The site on this Pseudomonas DUF2845 domain-containing protein posed a problem of mixed chemistry. Its β-strands displayed aliphatic and aromatic side chains among acidic and basic ones, so a binder had to cover nonpolar patches without leaving buried polar groups unpartnered.

Target sequence: MKKVLAKTVLMLGLTATAVVAHAATDTLRCGSQLISVGDRMFEVQQKCGQPVSQDIVGYKETVNHFRQVDQVQVQEWIYGPNSGMYQYLRFEGGRLVRIDSKRGR

Starting 86-residue helical minibinder: QERRPRMPREALRLFQEAHEINREFYRQRERGLSRREQRQLIQQAQQVLQQLERLQRQQQSPQVRQMMQHIIQQLQRHLRQMERQQ

Predicted starting complex, target first:
Amino acid sequence: MKKVLAKTVLMLGLTATAVVAHAATDTLRCGSQLISVGDRMFEVQQKCGQPVSQDIVGYKETVNHFRQVDQVQVQEWIYGPNSGMYQYLRFEGGRLVRIDSKRGR
Amino acid sequence: QERRPRMPREALRLFQEAHEINREFYRQRERGLSRREQRQLIQQAQQVLQQLERLQRQQQSPQVRQMMQHIIQQLQRHLRQMERQQ
């Protein structure tokens, strides 16, 4: 019976989620300057310069402090290549929330 | 409760597809795109654009249509850029 497998997967899935919470430590060095998750778009542009791409990639529903559903714009900026590496910066509501580094190819 | 316009889930999926096409374009740009790679990206982008335009026409909310229009215009610019990179 497949019911035993479903129970096992559920228990393992819960423990894996604790590892994902580590993403709050993301930083990126741009020359002599450092940007961090939480930084505003203009601050990132001042420190890292003009990205090669600035795209609106979607909209995200959020609840503001007045308990209203709101829509915030999601952008991705692409920097690079630098030694074959690209940096993908995700902004939600004008704040940096994630930095992903990927090799081009 | 449902006074605010909501972006359809299918539109959000298409935004992500358009975004991945743009990411792929920049990842391959360092070495130059082959003709086959260029044709594939353009075809994928055209398919996404057609679907976004169809969904946009189905939306009654002017706010949702405007939000979709920004991404449609953005994708159109990327298509022109991909077509000129030969």
């Amino acid at each position: 019976m497949k019911k035993v497998l479903a129970k096992t997967v559920l228990m393992l899935g819960l423990t894996a989620t604790a590892v994902v919470a580590h993403a709050a430590t993301d930083t990126l060095r741009c020359g002599s300057q450092l940007i961090s998750v939480g930084d505003r778009m203009f601050e990132v542009q001042q420190k890292c310069g003009q990205p090669v791409s600035q795209d609106i990639v979607g909209y995200k529903e959020t609840v503001n402090h007045f308990r209203q559903v709101d829509q915030v714009q999601v952008q991705e900026w692409i920097y690079g290549p630098n030694s074959g590496m690209y940096q993908y910066l995700r902004f939600e509501g004008g704040r940096l929330v994630r930095i992903d580094s990927k090799r081009g190819r | 409760q449902e006074r605010r316009p909501r972006m359809p889930r299918e539109a959000l999926r298409l935004f992500q597809e358009a975004h991945e096409i743009n990411r792929e374009f920049y990842r391959q740009r360092e070495r130059g795109l082959s003709r086959r790679e260029q044709r594939q990206l353009i075809q994928q982008a055209q398919q996404v654009l057609q679907q976004l335009e169809r969904l946009q026409r189905q939306q009654q909310s002017p706010q949702v249509r405007q939000m979709m229009q920004h991404i449609i215009q953005q994708l159109q610019r990327h298509l022109r850029q991909m077509e000129r990179q030969q």

All structures and binding effects were computed rather than measured, and may be mistaken.

The binder initially met the target through helices 1 and 3 and its N-terminal loop. Each design was made from, and compared with, the best sequence so far, called the baseline.

## Design 1

N22K/H78Y reduced predicted binding. Binder N22 had hydrogen-bonded to target S53 and D55, and binder H78 to the same aspartate. The variant could not be placed reliably, but the larger side chains may have disrupted this compact polar network.

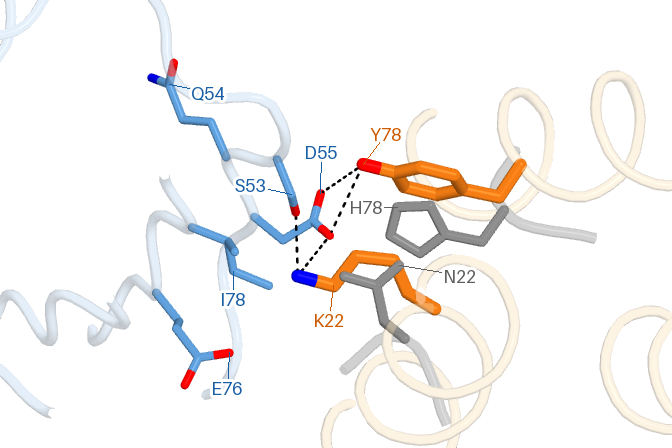
N22K/H78Y near target S53, D55 and E76, with old side chains in gray, new ones in orange and target residues in blue. Dashes in these pictures mark polar contacts in a single prediction; some don't hold up in repeat predictions, and the text doesn't count them.

## Design 2

Q16I was predicted to destabilize the complex severely. Binder Q16, in helix 1, had made no persistent target contact, and the variant had no dependable binding mode. The contacts did not explain the loss.

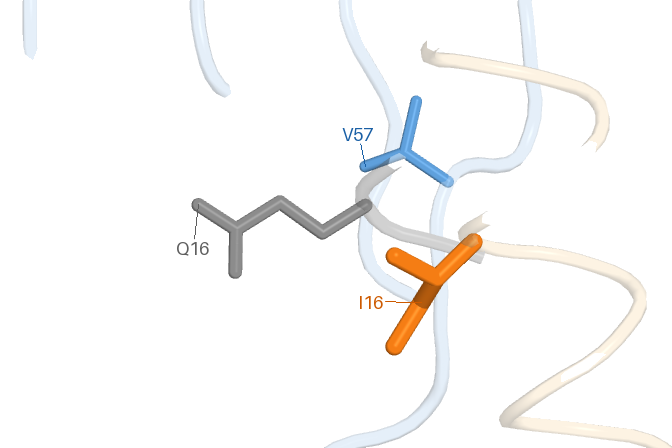
Q16I beside target V57.

## Design 3

F15I/H19K was expected to reduce affinity sharply. In helix 1, F15 had grazed target V57, G58 and Y59, while H19 lay against V57 and hydrogen-bonded to target E76. Lysine could in principle pair with that glutamate, but no reliable complex emerged, and either substitution could have been responsible.

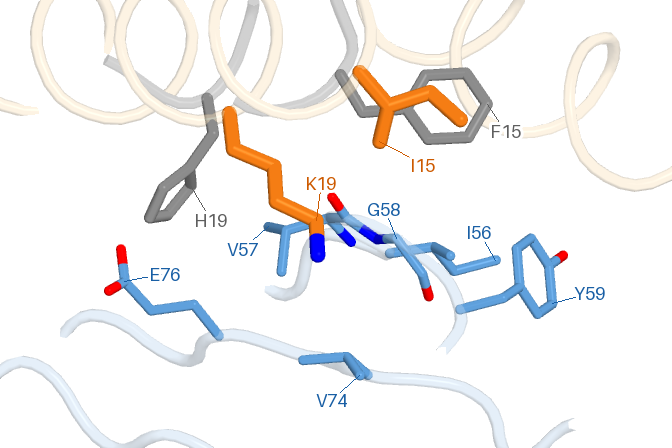
F15I/H19K laid onto the earlier pose, near target V57, Y59 and E76.

## Design 4

H19T/M67N left predicted binding essentially unchanged and was not kept. Binder T19 lost the histidine's contacts, and N67 in helix 3 only brushed target Y59, where methionine had packed. The binder shifted, losing the bonds from its N22 to target S53 and D55 and from its R23 to target E76. New contacts with target Q71 and Y59 may have compensated.

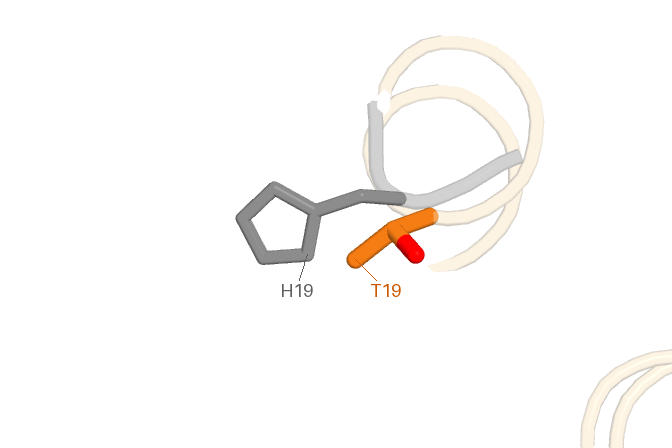
H19T, with the old binder laid onto the new pose.

## Design 5

H19T/R27E improved predicted binding and became the baseline. In helix 1, R27 had held a positive charge near target K102. Glutamate instead formed a salt bridge with that lysine and a hydrogen bond to target Y88, packing against both. Binder T19 still touched target V57 but not E76, and binder Q74 lost its packing against target I56. Turning repulsion into attraction was the likeliest benefit, although R27E was not tested alone.

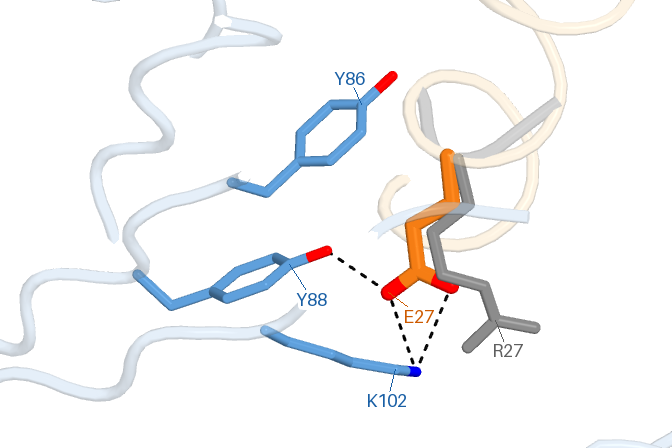
R27E near target Y86, Y88 and K102, with the old binder laid onto the new pose.

## Design 6

E2I/R4N was predicted to be deleterious. In the binder's loop, position 2 lost a marginal contact with target Q68, and position 4 exchanged a salt bridge to target E61 for a hydrogen bond to target D70. That exchange may have been unfavorable in this baseline.

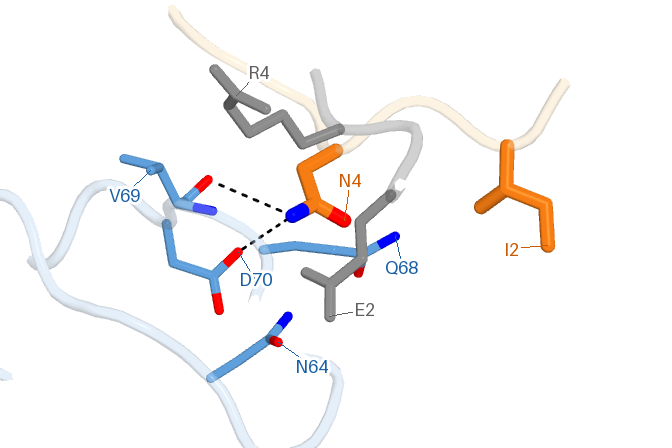
E2I/R4N near target Q68, V69 and D70, with the old binder laid onto the new pose.

## Design 7

M67K was expected to enhance affinity and was carried forward. The helix 3 methionine had rested against target Y59 and Q71. Lysine kept the Y59 packing and hydrogen-bonded to Q71, suggesting that the position suited a long hydrocarbon stem with a polar tip. Binder E27 also gained a backbone hydrogen bond with target R105.

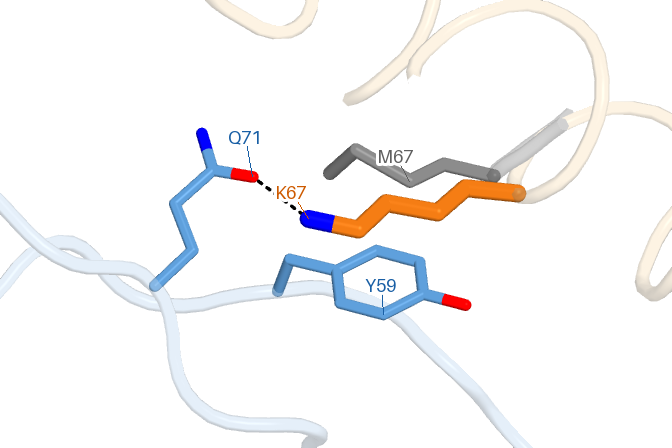
M67K beside target Y59 and Q71.

## Design 8

With E27R/E30G, predicted binding was greatly reduced. Binder position 27 lost its contacts with target Y86, Y88, K102 and R105, and position 30 no longer reached target P81. Binder Y26 also left target V52 and S53. Restoring a positive charge near K102 probably helped dislodge this end of helix 1, and flexible glycine may have loosened it further.

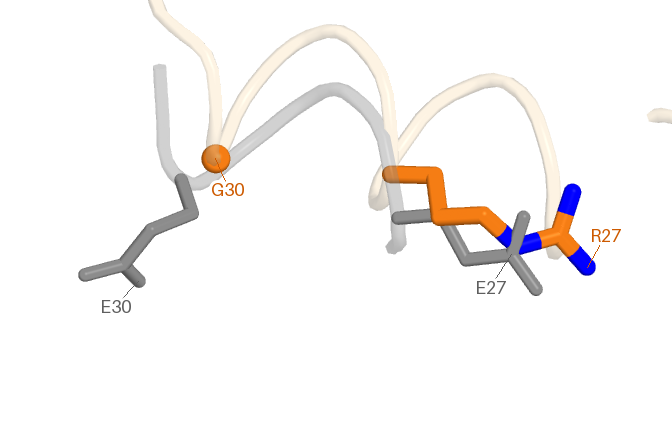
E27R/E30G, with the old binder laid onto the new pose.

## Design 9

L12F/F15Y was predicted to destabilize the complex. In helix 1, F12 skimmed target Y59 just as leucine had, while the ring at position 15 moved from Y59 to target V57 and G58. The contacts offered no clear cause.

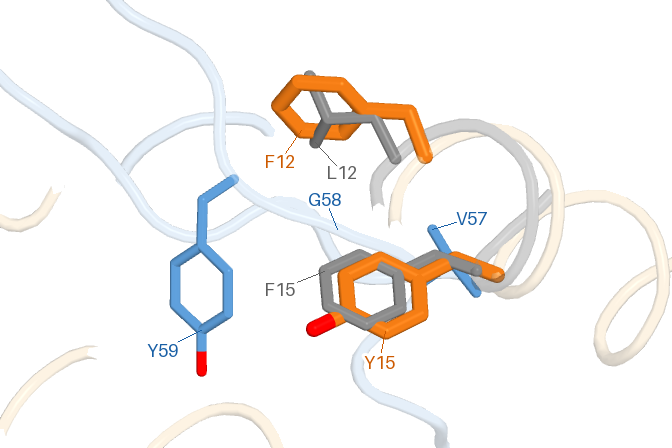
L12F/F15Y near target V57, G58 and Y59.

## Design 10

Y26V/L55V was predicted to stabilize the complex, and both substitutions entered the baseline. In helix 1, Y26 had contacted target V52, S53 and Y86, whereas valine settled against target I78. Binder E27 lost its packing with target Y88 and its bond to target R105. Position 55, in helix 2, stayed out of contact. A snug aliphatic fit at I78 may have outweighed the losses, though L55V could have acted through the fold.

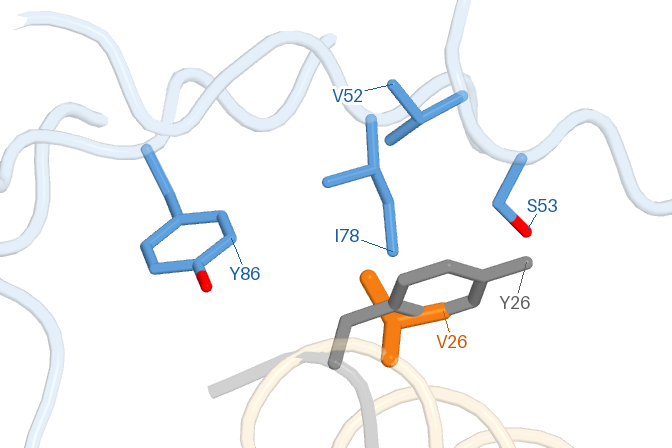
Y26V among target V52, S53, I78 and Y86.

## Design 11

R4K/H78R was predicted to be neutral and was not retained. Binder R4 by now had no stable partner, and lysine found none. In helix 3, R78 replaced the histidine's hydrogen bond and packing at target D55 with a salt bridge, apparently an even trade.

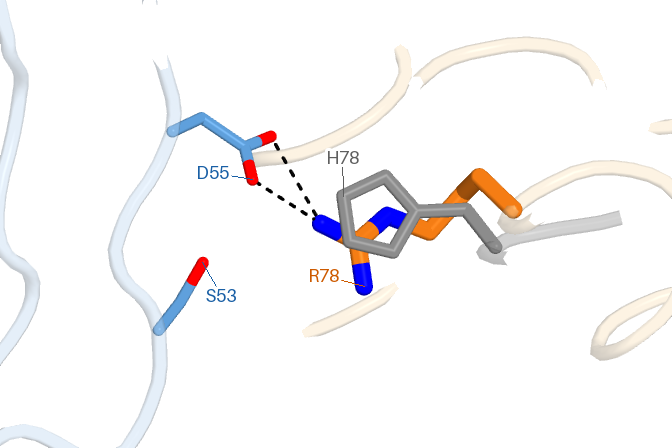
H78R near target S53 and D55.

## Design 12

E30Y/H78N strongly reduced predicted binding. Binder position 30 left target P81 to lie against V52, S53, I78 and Y86, while binder N78 failed to engage target D55. The binder moved, losing contacts with target E61, Y59 and S53. The new aromatic packing and a salt bridge from binder R23 to target D100 apparently could not repay these losses.

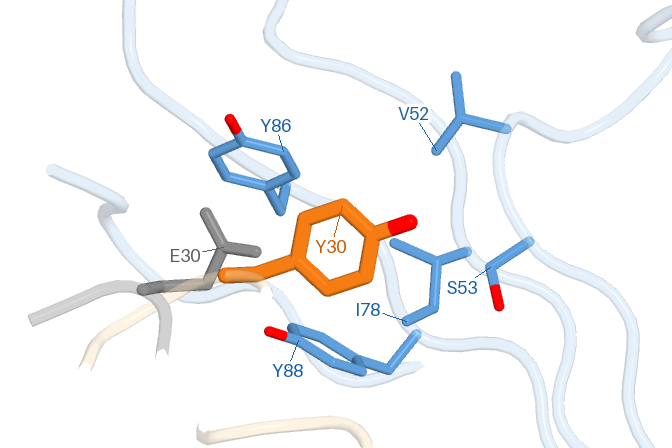
E30Y near target V52, S53, I78 and Y86, with the old binder laid onto the new pose.

## Design 13

E27H/R31H was predicted to be highly deleterious. Binder H27 preserved the hydrogen bond to target Y88 but not the salt bridge with K102, while binder H31 leaned on target R105 as arginine had. The missing negative charge was therefore the more plausible cause.

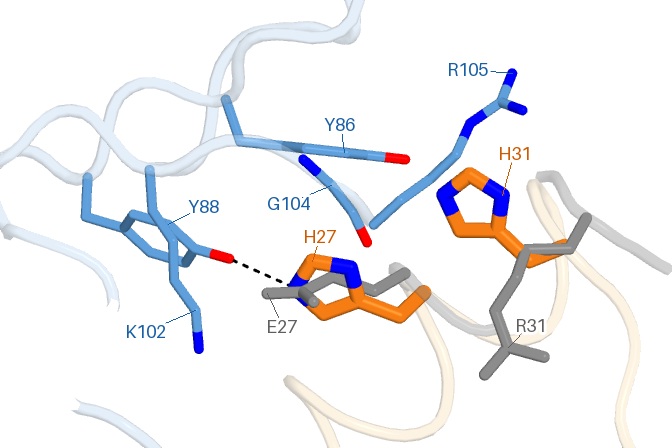
E27H/R31H near target Y88, K102 and R105.

## Design 14

R23Y/V26M was expected to reduce affinity substantially. In helix 1, R23 had formed a salt bridge with target E76 and lain against Y88, while V26 touched target I78. The variant had no reliable placement. Loss of the charge pair was a likely factor, although methionine may also have fitted poorly.

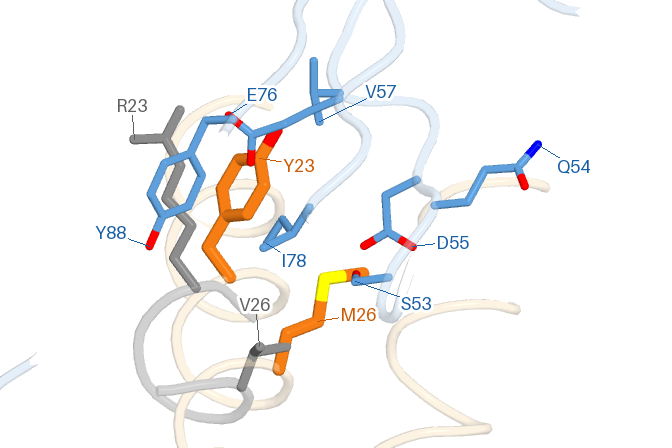
R23Y/V26M laid onto the earlier pose, near target E76, I78 and Y88.

## Design 15

After F15L/T19G, predicted binding was about the same, and the baseline stood. Binder L15 spread across target I56 to Y59, where phenylalanine had engaged only Y59, while binder G19 gave up target V57. Broader packing, including new contacts from binder L12 and Q74, may have offset the glycine.

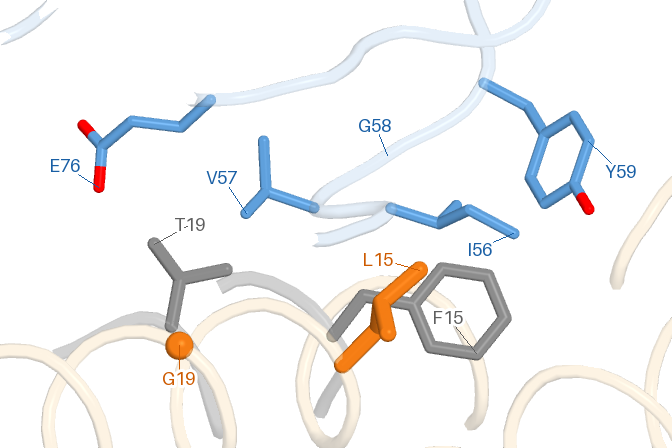
F15L/T19G along target I56, V57, G58 and Y59.

## Design 16

L12M/R23L was predicted to destabilize the complex greatly, and its binding mode was uncertain. Binder L12 had only brushed target Y59, whereas leucine at binder position 23 could not reproduce the salt bridge to target E76. Together with design 14, this implicated the arginine without isolating it.

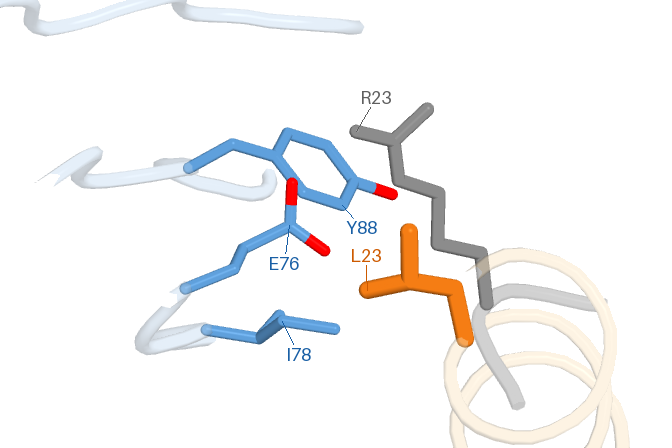
R23L laid onto the earlier pose, near target E76, I78 and Y88.

## Design 17

E27F sharply reduced predicted binding. Phenylalanine kept none of the glutamate's contacts with target Y86, Y88 and K102. Binder N22 and H78 also lost interactions with target D55, and binder V26 with target I78. This single substitution suggested that the carboxylate helped hold the wider interface in register.

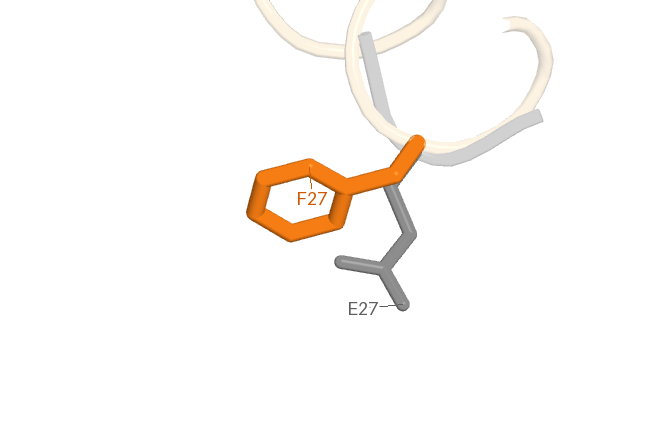
E27F, with the old binder laid onto the new pose.

## Design 18

R4T/R6D was expected to have little effect on affinity and was not adopted. In the binder's loop, T4 lightly touched target V69 and Q71, D6 turned a salt bridge with target E61 into a like-charge pairing, and M7 left target Y59. This tolerance implied that these loop contacts contributed little.

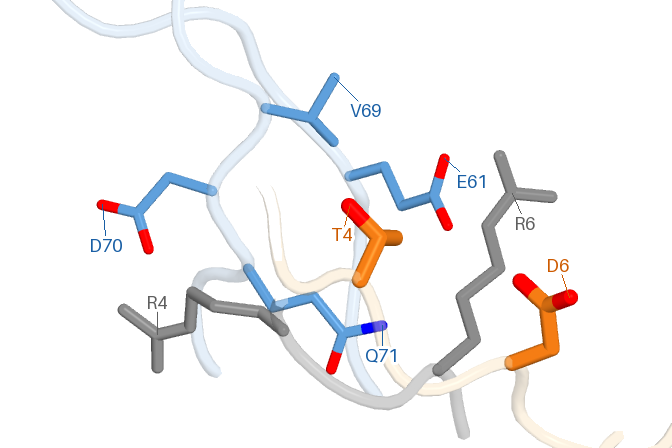
R4T/R6D near target E61, V69 and Q71.

## Design 19

E17Q/E30P was predicted to be beneficial and became the baseline. In helix 1, position 17 had no lasting target contact before or after, P30 rested on target P81 as glutamate had, and R31 lost target R105. The contacts left the gain unexplained. Proline often disrupts helices, but its nonpolar ring may have suited P81, and the pair also removed two negative charges.

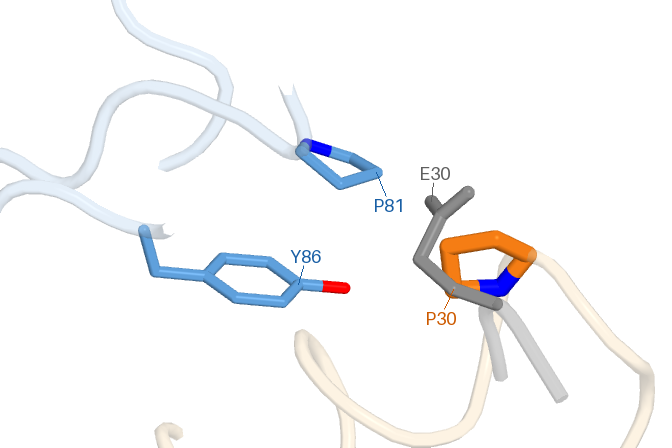
E30P near target P81 and Y86.

## Final design and target preferences

Design 19 was the best overall, carrying E17Q/H19T/Y26V/R27E/E30P/L55V/M67K, with predicted binding greatly improved over the start.

Final sequence: QERRPRMPREALRLFQQATEINREFVEQRPRGLSRREQRQLIQQAQQVLQQLERVQRQQQSPQVRQKMQHIIQQLQRHLRQMERQQ

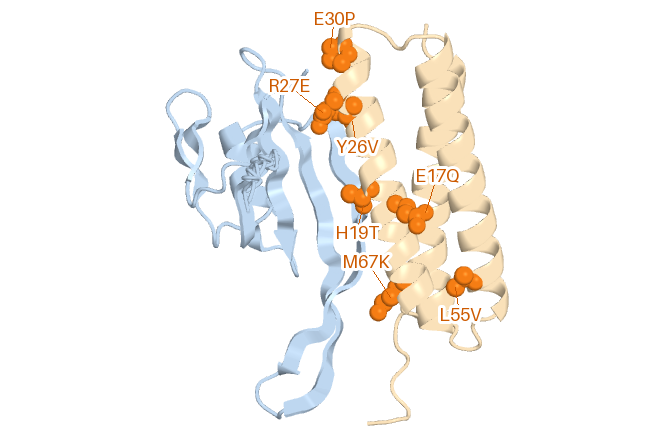
The final complex, with the target in pale blue, the binder in pale orange and side chains that differ from the start as orange spheres.

The predictions favored complementary charges on binder helix 1: arginine at 23 facing target E76 and glutamate at 27 facing target K102, both also touching target Y88. Around these, the best design placed compact side chains, with T19, V26 and P30 against target V57, I78 and P81, respectively. Hydrogen-bond donors suited target D55, namely binder N22 and histidine or arginine at 78. On helix 3, lysine at 67 was preferred for reaching both target Y59 and Q71, while I71 and Q74, never varied, contacted target I56.

The predictions disfavored designs that lost the charge at binder position 23 or the acid at 27, disturbed the bonds to target D55, or placed isoleucine at binder position 16. Added packing brought no predicted gain when it came at the expense of these polar anchors.